# Exploring a minibinder's interface with a DUF3558 protein

The target is a DUF3558 domain-containing protein from *Virgisporangium ochraceum*.

Target sequence: MLGPLAAALLFVSGCTSGDRADRSTTDAADTTPPSGLCVRLGNDLLRKLAPNFDTATWSGMDRACTRMDTGPGGALLDITLHDEPNYTDTECASEKIEATEFAVWLSADELTDVGEQACGYTVEGPGNRVDVWIVARRGPVHVRISYSRHGEELAAAKKNVKEVANAALALA

Starting binder: MKAWKDLTPEEKRKEFKEAIEEDIRSVFRRAKAVQWKLEASKDDEEYEEYDEEYDALIELFDALQKAAEILEKIR

The two are predicted to dock like this:
Amino acid sequence: MLGPLAAALLFVSGCTSGDRADRSTTDAADTTPPSGLCVRLGNDLLRKLAPNFDTATWSGMDRACTRMDTGPGGALLDITLHDEPNYTDTECASEKIEATEFAVWLSADELTDVGEQACGYTVEGPGNRVDVWIVARRGPVHVRISYSRHGEELAAAKKNVKEVANAALALA
Amino acid sequence: MKAWKDLTPEEKRKEFKEAIEEDIRSVFRRAKAVQWKLEASKDDEEYEEYDEEYDALIELFDALQKAAEILEKIR
């Protein structure tokens, strides 16, 4: 399922990524812009989902913030912004096809506090493993969050994902 | 959007960036699935195979992130 890696092969072919590329060494002439989505959301907020997350050492894209901890029990967090007009509806319909049968879909009452339109689900597993997936819209801006972590209470995970979703929607 | 040669340089850069983002999302989705398979593993061989896949997915993710960073410098 890694066929989309062809794009990575076009750029790196495995030849340039030997060293850690320390972006902190960029010269002064570089008009380093406002930071990517991770930095705009900020460490304090993101650490509620991924406690070891540090945006100072992470290069993110303008409309995506993704974290994958080392080790199988660590946090997985993906946050993306979209402005396609029906993104939330389309993504929700697609995810209802693709989500695990163990997904427990959130009711409309549970999602009144995230954006103006939202859809999402949770999954609980052994070892206090929780997944939370939410897609939401506020005006023309859509956010999608996919989160997975060990050792987290479901209620806390839901609350923190909603908080991050609302913060991301506000950055538009 | 399928007429690659008709895109401006900025439009081409956007297409490359979007392709890398799509690959990152695919890797992320597989990593999440692999973590769940590790939780469901019933013997050491199955666990080890998925654990090795997870490590590879992390390496791939790091490579894609680096590629995205490099792309930001190309005009």

All structures and binding changes described here are computational predictions, not experimental observations.

## Around the target's Met68

What does F28I do to the binder's first helix, where Phe28 lies against the target's Thr66, Met68, Leu76, Leu77, Asp78 and Ser146? It is predicted to diminish binding sharply. No reliable pose emerges, so the new contacts are unknown, but in this setting the smaller side chain may leave too much surface uncovered.

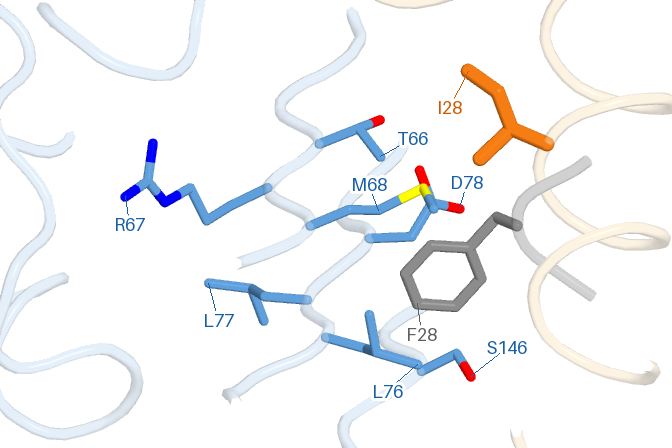
F28I near the target's Met68, Leu76 and Asp78, with the old side chain gray, the new one orange and target residues blue. Only one of the repeated predictions is pictured each time, with dashes for its possible hydrogen bonds; some don't hold up in repeat predictions, and the text doesn't count them.

How does F61Y fare on the second helix, where Phe61 meets the target's Trp58, Thr66 and Met68? It is predicted to bind worse. Its placement is uncertain; perhaps the added hydroxyl lacks a partner on this largely greasy surface.

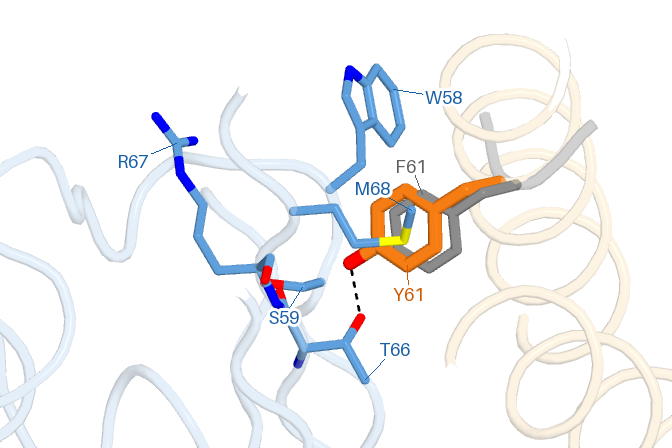
F61Y beside the target's Trp58, Thr66 and Met68.

And L57F, at a nearby leucine that only grazes the target's Met68? This edit is predicted to be very harmful. With no dependable pose, crowding by the ring is only a guess.

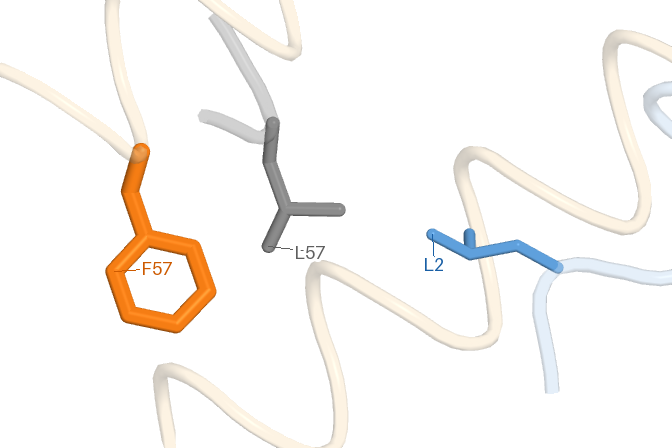
L57F with the target's Leu2.

Does I20M matter, given that first-helix Ile20 has no lasting target contact? It is predicted to weaken binding. The pose becomes uncertain, and the contacts offer no explanation.

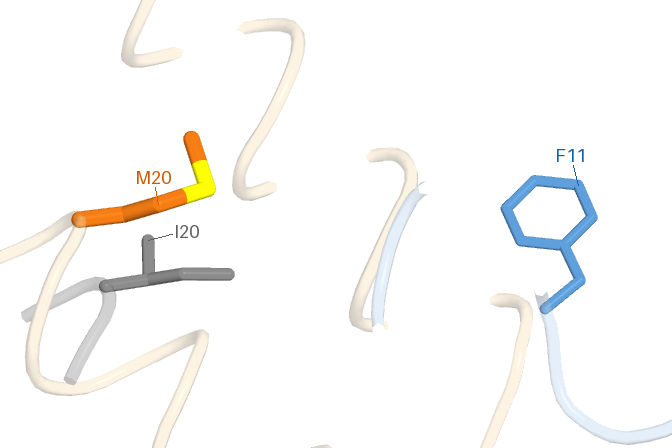
I20M with the target's Phe11.

## Facing the target's Arg144 and Arg129

What happens with R25Y, which replaces a first-helix arginine close to the target's equally positive Arg144? It is predicted to boost binding, and this becomes the working design. The binder shifts, with Tyr25 resting against the target's Asp78 and Arg144 and hydrogen-bonding to Trp133. The likely benefit is trading repulsion for a ring that can both pack and hydrogen-bond.

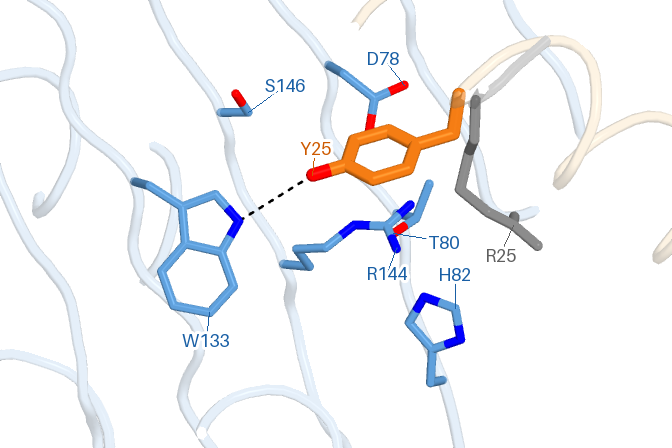
R25Y among the target's Asp78, Trp133 and Arg144.

Next is K32I. Lys32 touches the target's Leu76 and Ser148, hydrogen-bonds to Ser146, forms a salt bridge with Asp131 and makes a backbone hydrogen bond to Arg129. What will isoleucine do? It is predicted to strengthen binding, so it joins the working design. Ile32 keeps the Ser148 contact and backbone bond, while the pose shifts and the binder's Arg29 gains hydrogen bonds to the target's Tyr121 and Ser146. A compact, uncharged side chain may let its neighbors settle better, outweighing the lost salt bridge.

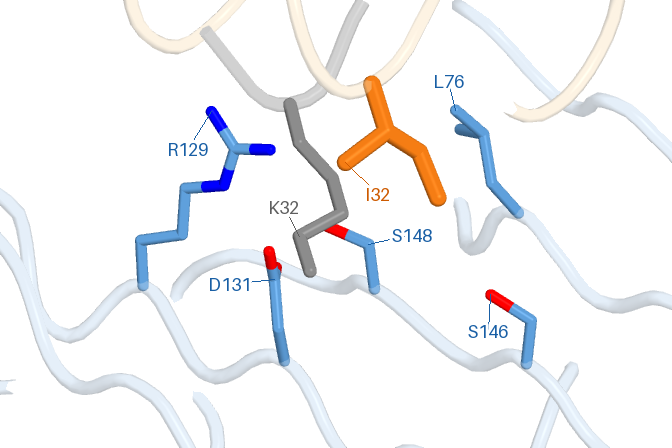
K32I among the target's Leu76, Arg129, Asp131 and Ser148.

What about I32D+L64F, replacing that isoleucine beside the target's Ser148 and Arg129 along with a second-helix leucine that has no steady contact? The pair is predicted to bind much worse. In a shifted pose, Asp32 forms a salt bridge with the target's Arg129 but sits near negative Asp131, while Phe64 stays unengaged. Repulsion is plausible, though neither edit is tested alone.

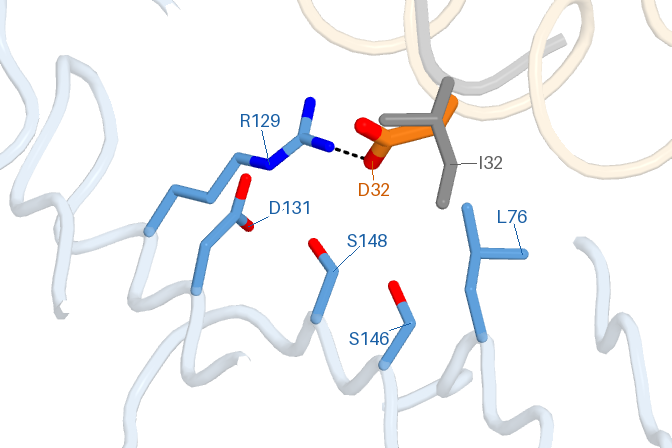
I32D near the target's Leu76, Arg129 and Asp131.

## Beside the target's Met68 and Thr70

How does A31E change things, where the binder's small Ala31 nestles against the target's Met68? It is predicted to weaken binding greatly. Glu31 only brushes the target's Met68 and Leu76, and the binder moves, losing contacts through its Ile24, Tyr25 and Arg29. This nonpolar spot probably suits neither the length nor the charge.

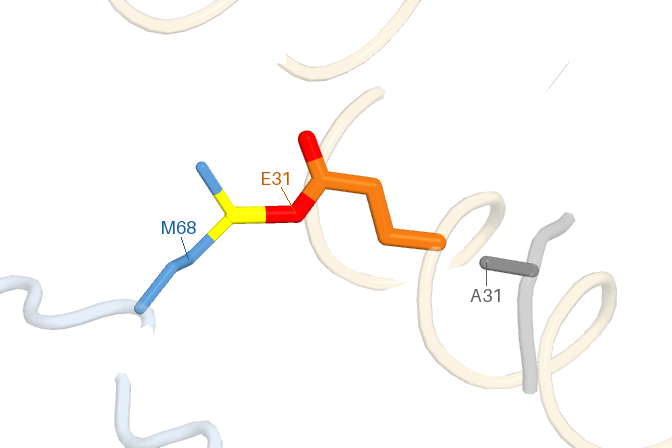
A31E beside the target's Met68.

What follows from Y54T, where second-helix Tyr54 leans on the target's Thr70? Binding is predicted to diminish steeply. No trustworthy pose remains; threonine may be too short to reach the target.

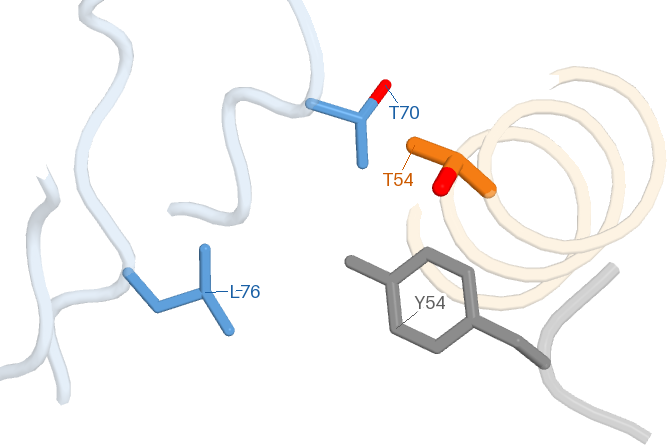
Y54T near the target's Thr70 and Leu76.

## The periphery

Neither first-helix Asp23 nor Ile74 in the binder's tail has a steady contact in the working design. What does D23F+I74W do? The pair is predicted to be harmless but no help, and is left behind. Neither ring engages the target consistently, which probably explains why the added bulk brings nothing.

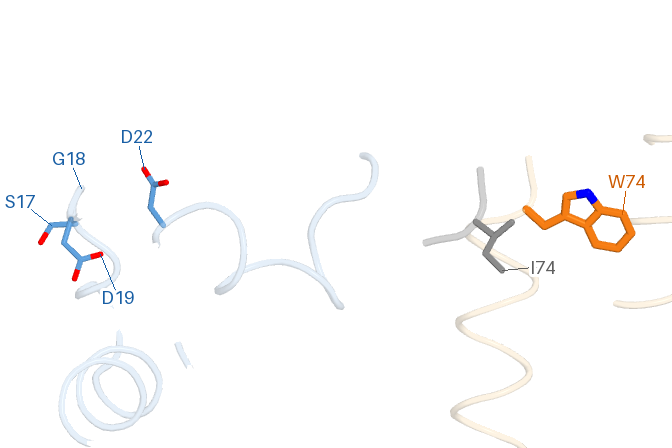
I74W near the target's Ser17, Asp19 and Asp22.

And R75N, at the binder's last residue, which touches the target's Asp22? Predicted binding hardly changes, and the working design stands. Asn75 loses that contact, suggesting it contributes little.

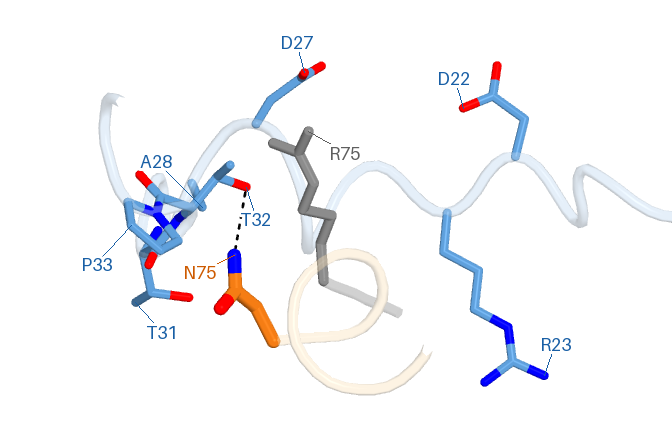
R75N near the target's Asp22, Arg23 and Asp27.

What of P9A, early in the first helix, where Pro9 makes no stable target contact? It is predicted to be harmless and is not kept. Alanine makes none either, so the target likely has little stake here.

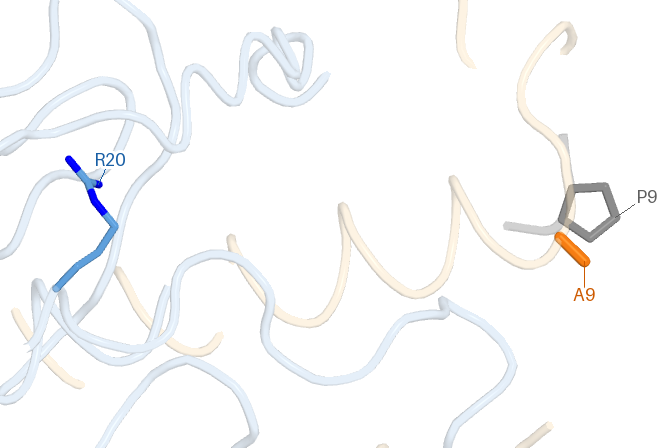
P9A with the target's Arg20.

How does E39D fare, shortening a binder glutamate that forms a salt bridge with the target's Arg129 and hydrogen-bonds to His150? It is predicted to bind about as well, so Glu39 stays. Asp39 preserves both interactions as the pose adjusts, suggesting that either acid can serve.

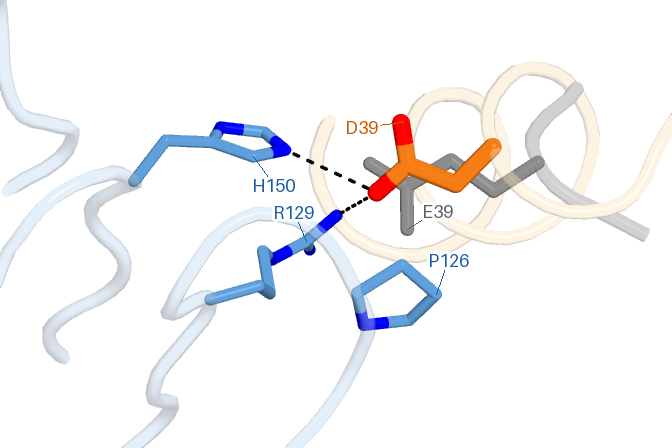
E39D near the target's Pro126, Arg129 and His150.

## Along the binder's helices

What does I24S do, where first-helix Ile24 presses against the target's Thr66? It is predicted to be harmful. Ser24 has no steady contact, and the shifted binder loses others with the target's Ala64 and Arg67. Isoleucine's bulk probably helps seat the helix.

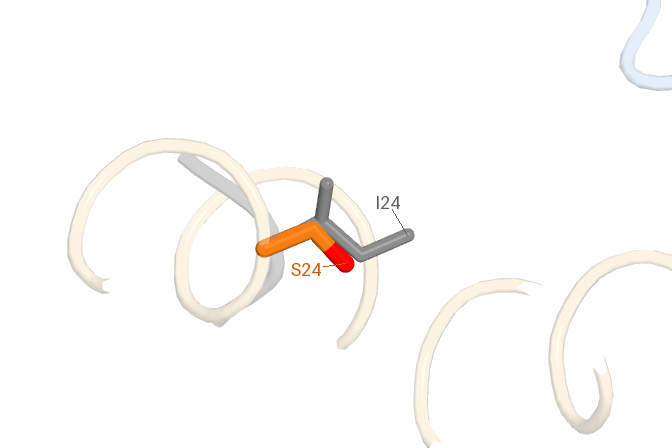
I24S, with the earlier binder overlaid on the new pose.

Now consider F28I+W36H. Phe28 covers the target's Met68, Leu76, Leu77, Asp78 and Ser146, while Trp36 spans Val123, Gly125, Arg129 and Asp131, hydrogen-bonding to the last. What happens when both shrink? The pair is predicted to boost binding and enters the working design.

Ile28 retains the target's Met68, Leu76 and Asp78; His36 retains Arg129 and the bond to Asp131. The pose shifts, bringing the binder's Ile32 against Leu76 and its Tyr54 against Met68. Smaller side chains may permit a better overall fit, but neither edit can take the credit alone. F28I fares differently here than in the starting binder, so its effect seems to depend on its neighbors.

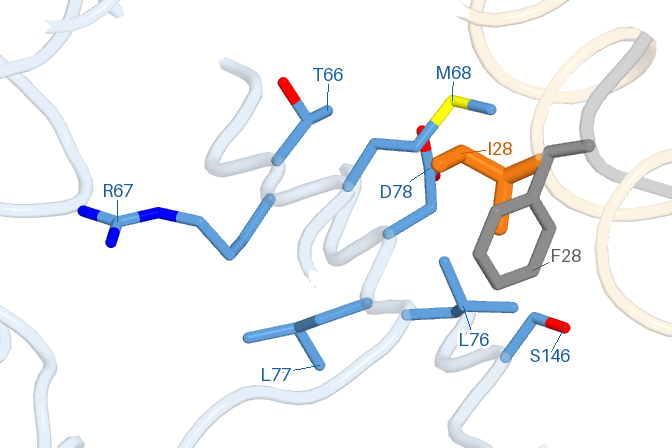
F28I among the target's Thr66, Met68, Leu76 and Asp78.

What about E69K+I70E on the second helix, where Glu69 touches the target's Ser59 and Ile70 has no regular partner? Together they are predicted to be neutral, and are not adopted. Lys69 forms a salt bridge with the target's Asp30, while Glu70 remains unengaged. An exposed salt bridge may add little, since water competes for both charges.

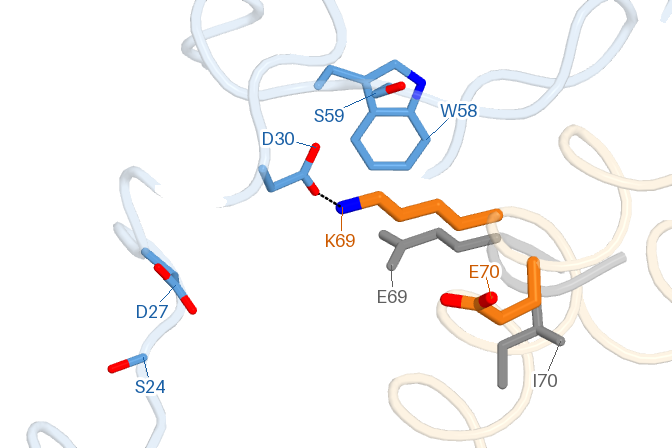
E69K+I70E near the target's Asp30 and Ser59.

How does Y25K fare, replacing the tyrosine that meets the target's Asp78 and Arg144 and hydrogen-bonds to Trp133? It is predicted to bind far worse. Lys25 puts positive charge beside the target's Arg144, and the shifted binder also loses its Glu22 salt bridge to that arginine. As with Arg25, repulsion is a likely cause, along with the missing ring.

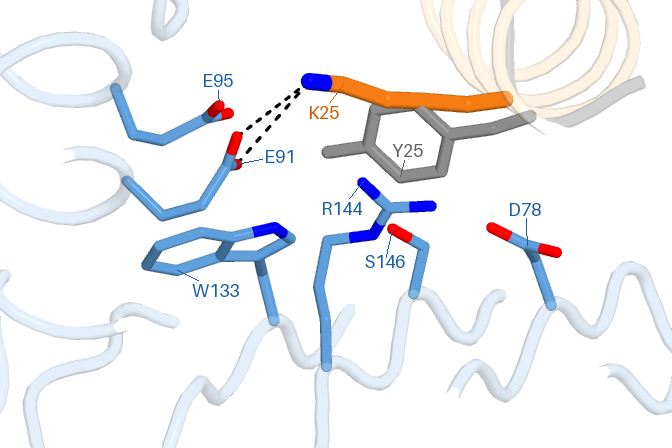
Y25K among the target's Asp78, Trp133 and Arg144.

And H36F, where His36 touches the target's Arg129 and hydrogen-bonds to Asp131? It is predicted to be harmless without improving binding, so histidine remains. Phe36 gives up the hydrogen bond but also reaches the target's Val123, Gly125 and Val130, while the binder's Arg29 swaps its salt bridge from Glu95 to Asp131. The gains and losses may cancel.

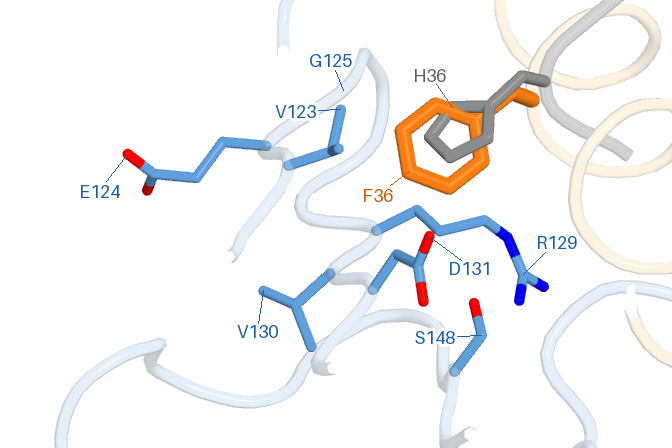
H36F near the target's Val123, Arg129 and Asp131.

## What this target wants

The best design carries R25Y+F28I+K32I+W36H. It is predicted to bind far better than the starting binder, with a confidently modelled interface.

Final binder: MKAWKDLTPEEKRKEFKEAIEEDIYSVIRRAIAVQHKLEASKDDEEYEEYDEEYDALIELFDALQKAAEILEKIR

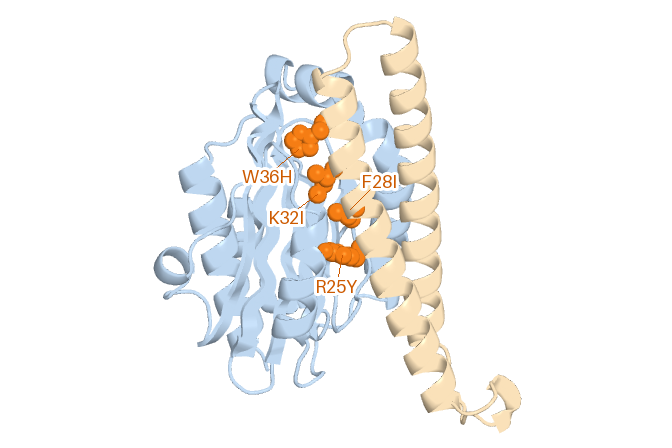
The whole final complex, with the target pale blue, the binder pale orange and side chains that differ from the start as orange spheres.

The predictions favor a mostly nonpolar center over the target's Thr66, Met68 and Leu76: isoleucine at binder position 24, small alanine at 31, uncharged isoleucine at 32, tyrosine at 54 and phenylalanine at 61. The binder's Ile58 also touches Met68, though it is untested. Isoleucine at 28 is favored only in combination with the other retained edits.

Around that center, the predictions favor tyrosine at binder position 25, facing the target's Arg144 and Trp133. Histidine or phenylalanine serves at 36, and either acid at 39 pairs with the target's Arg129. The binder's Glu22 and Arg29, both unedited, add salt bridges to the target's Arg144 and Glu95.

The predictions argue against positive charge at binder position 25, glutamate at 31 and possibly aspartate at 32. They also disfavor small polar replacements at 24 and 54, tyrosine at 61 and, for unclear reasons, I20M and L57F. The edits tried at outlying positions 9, 23, 69, 70, 74 and 75 make little predicted difference.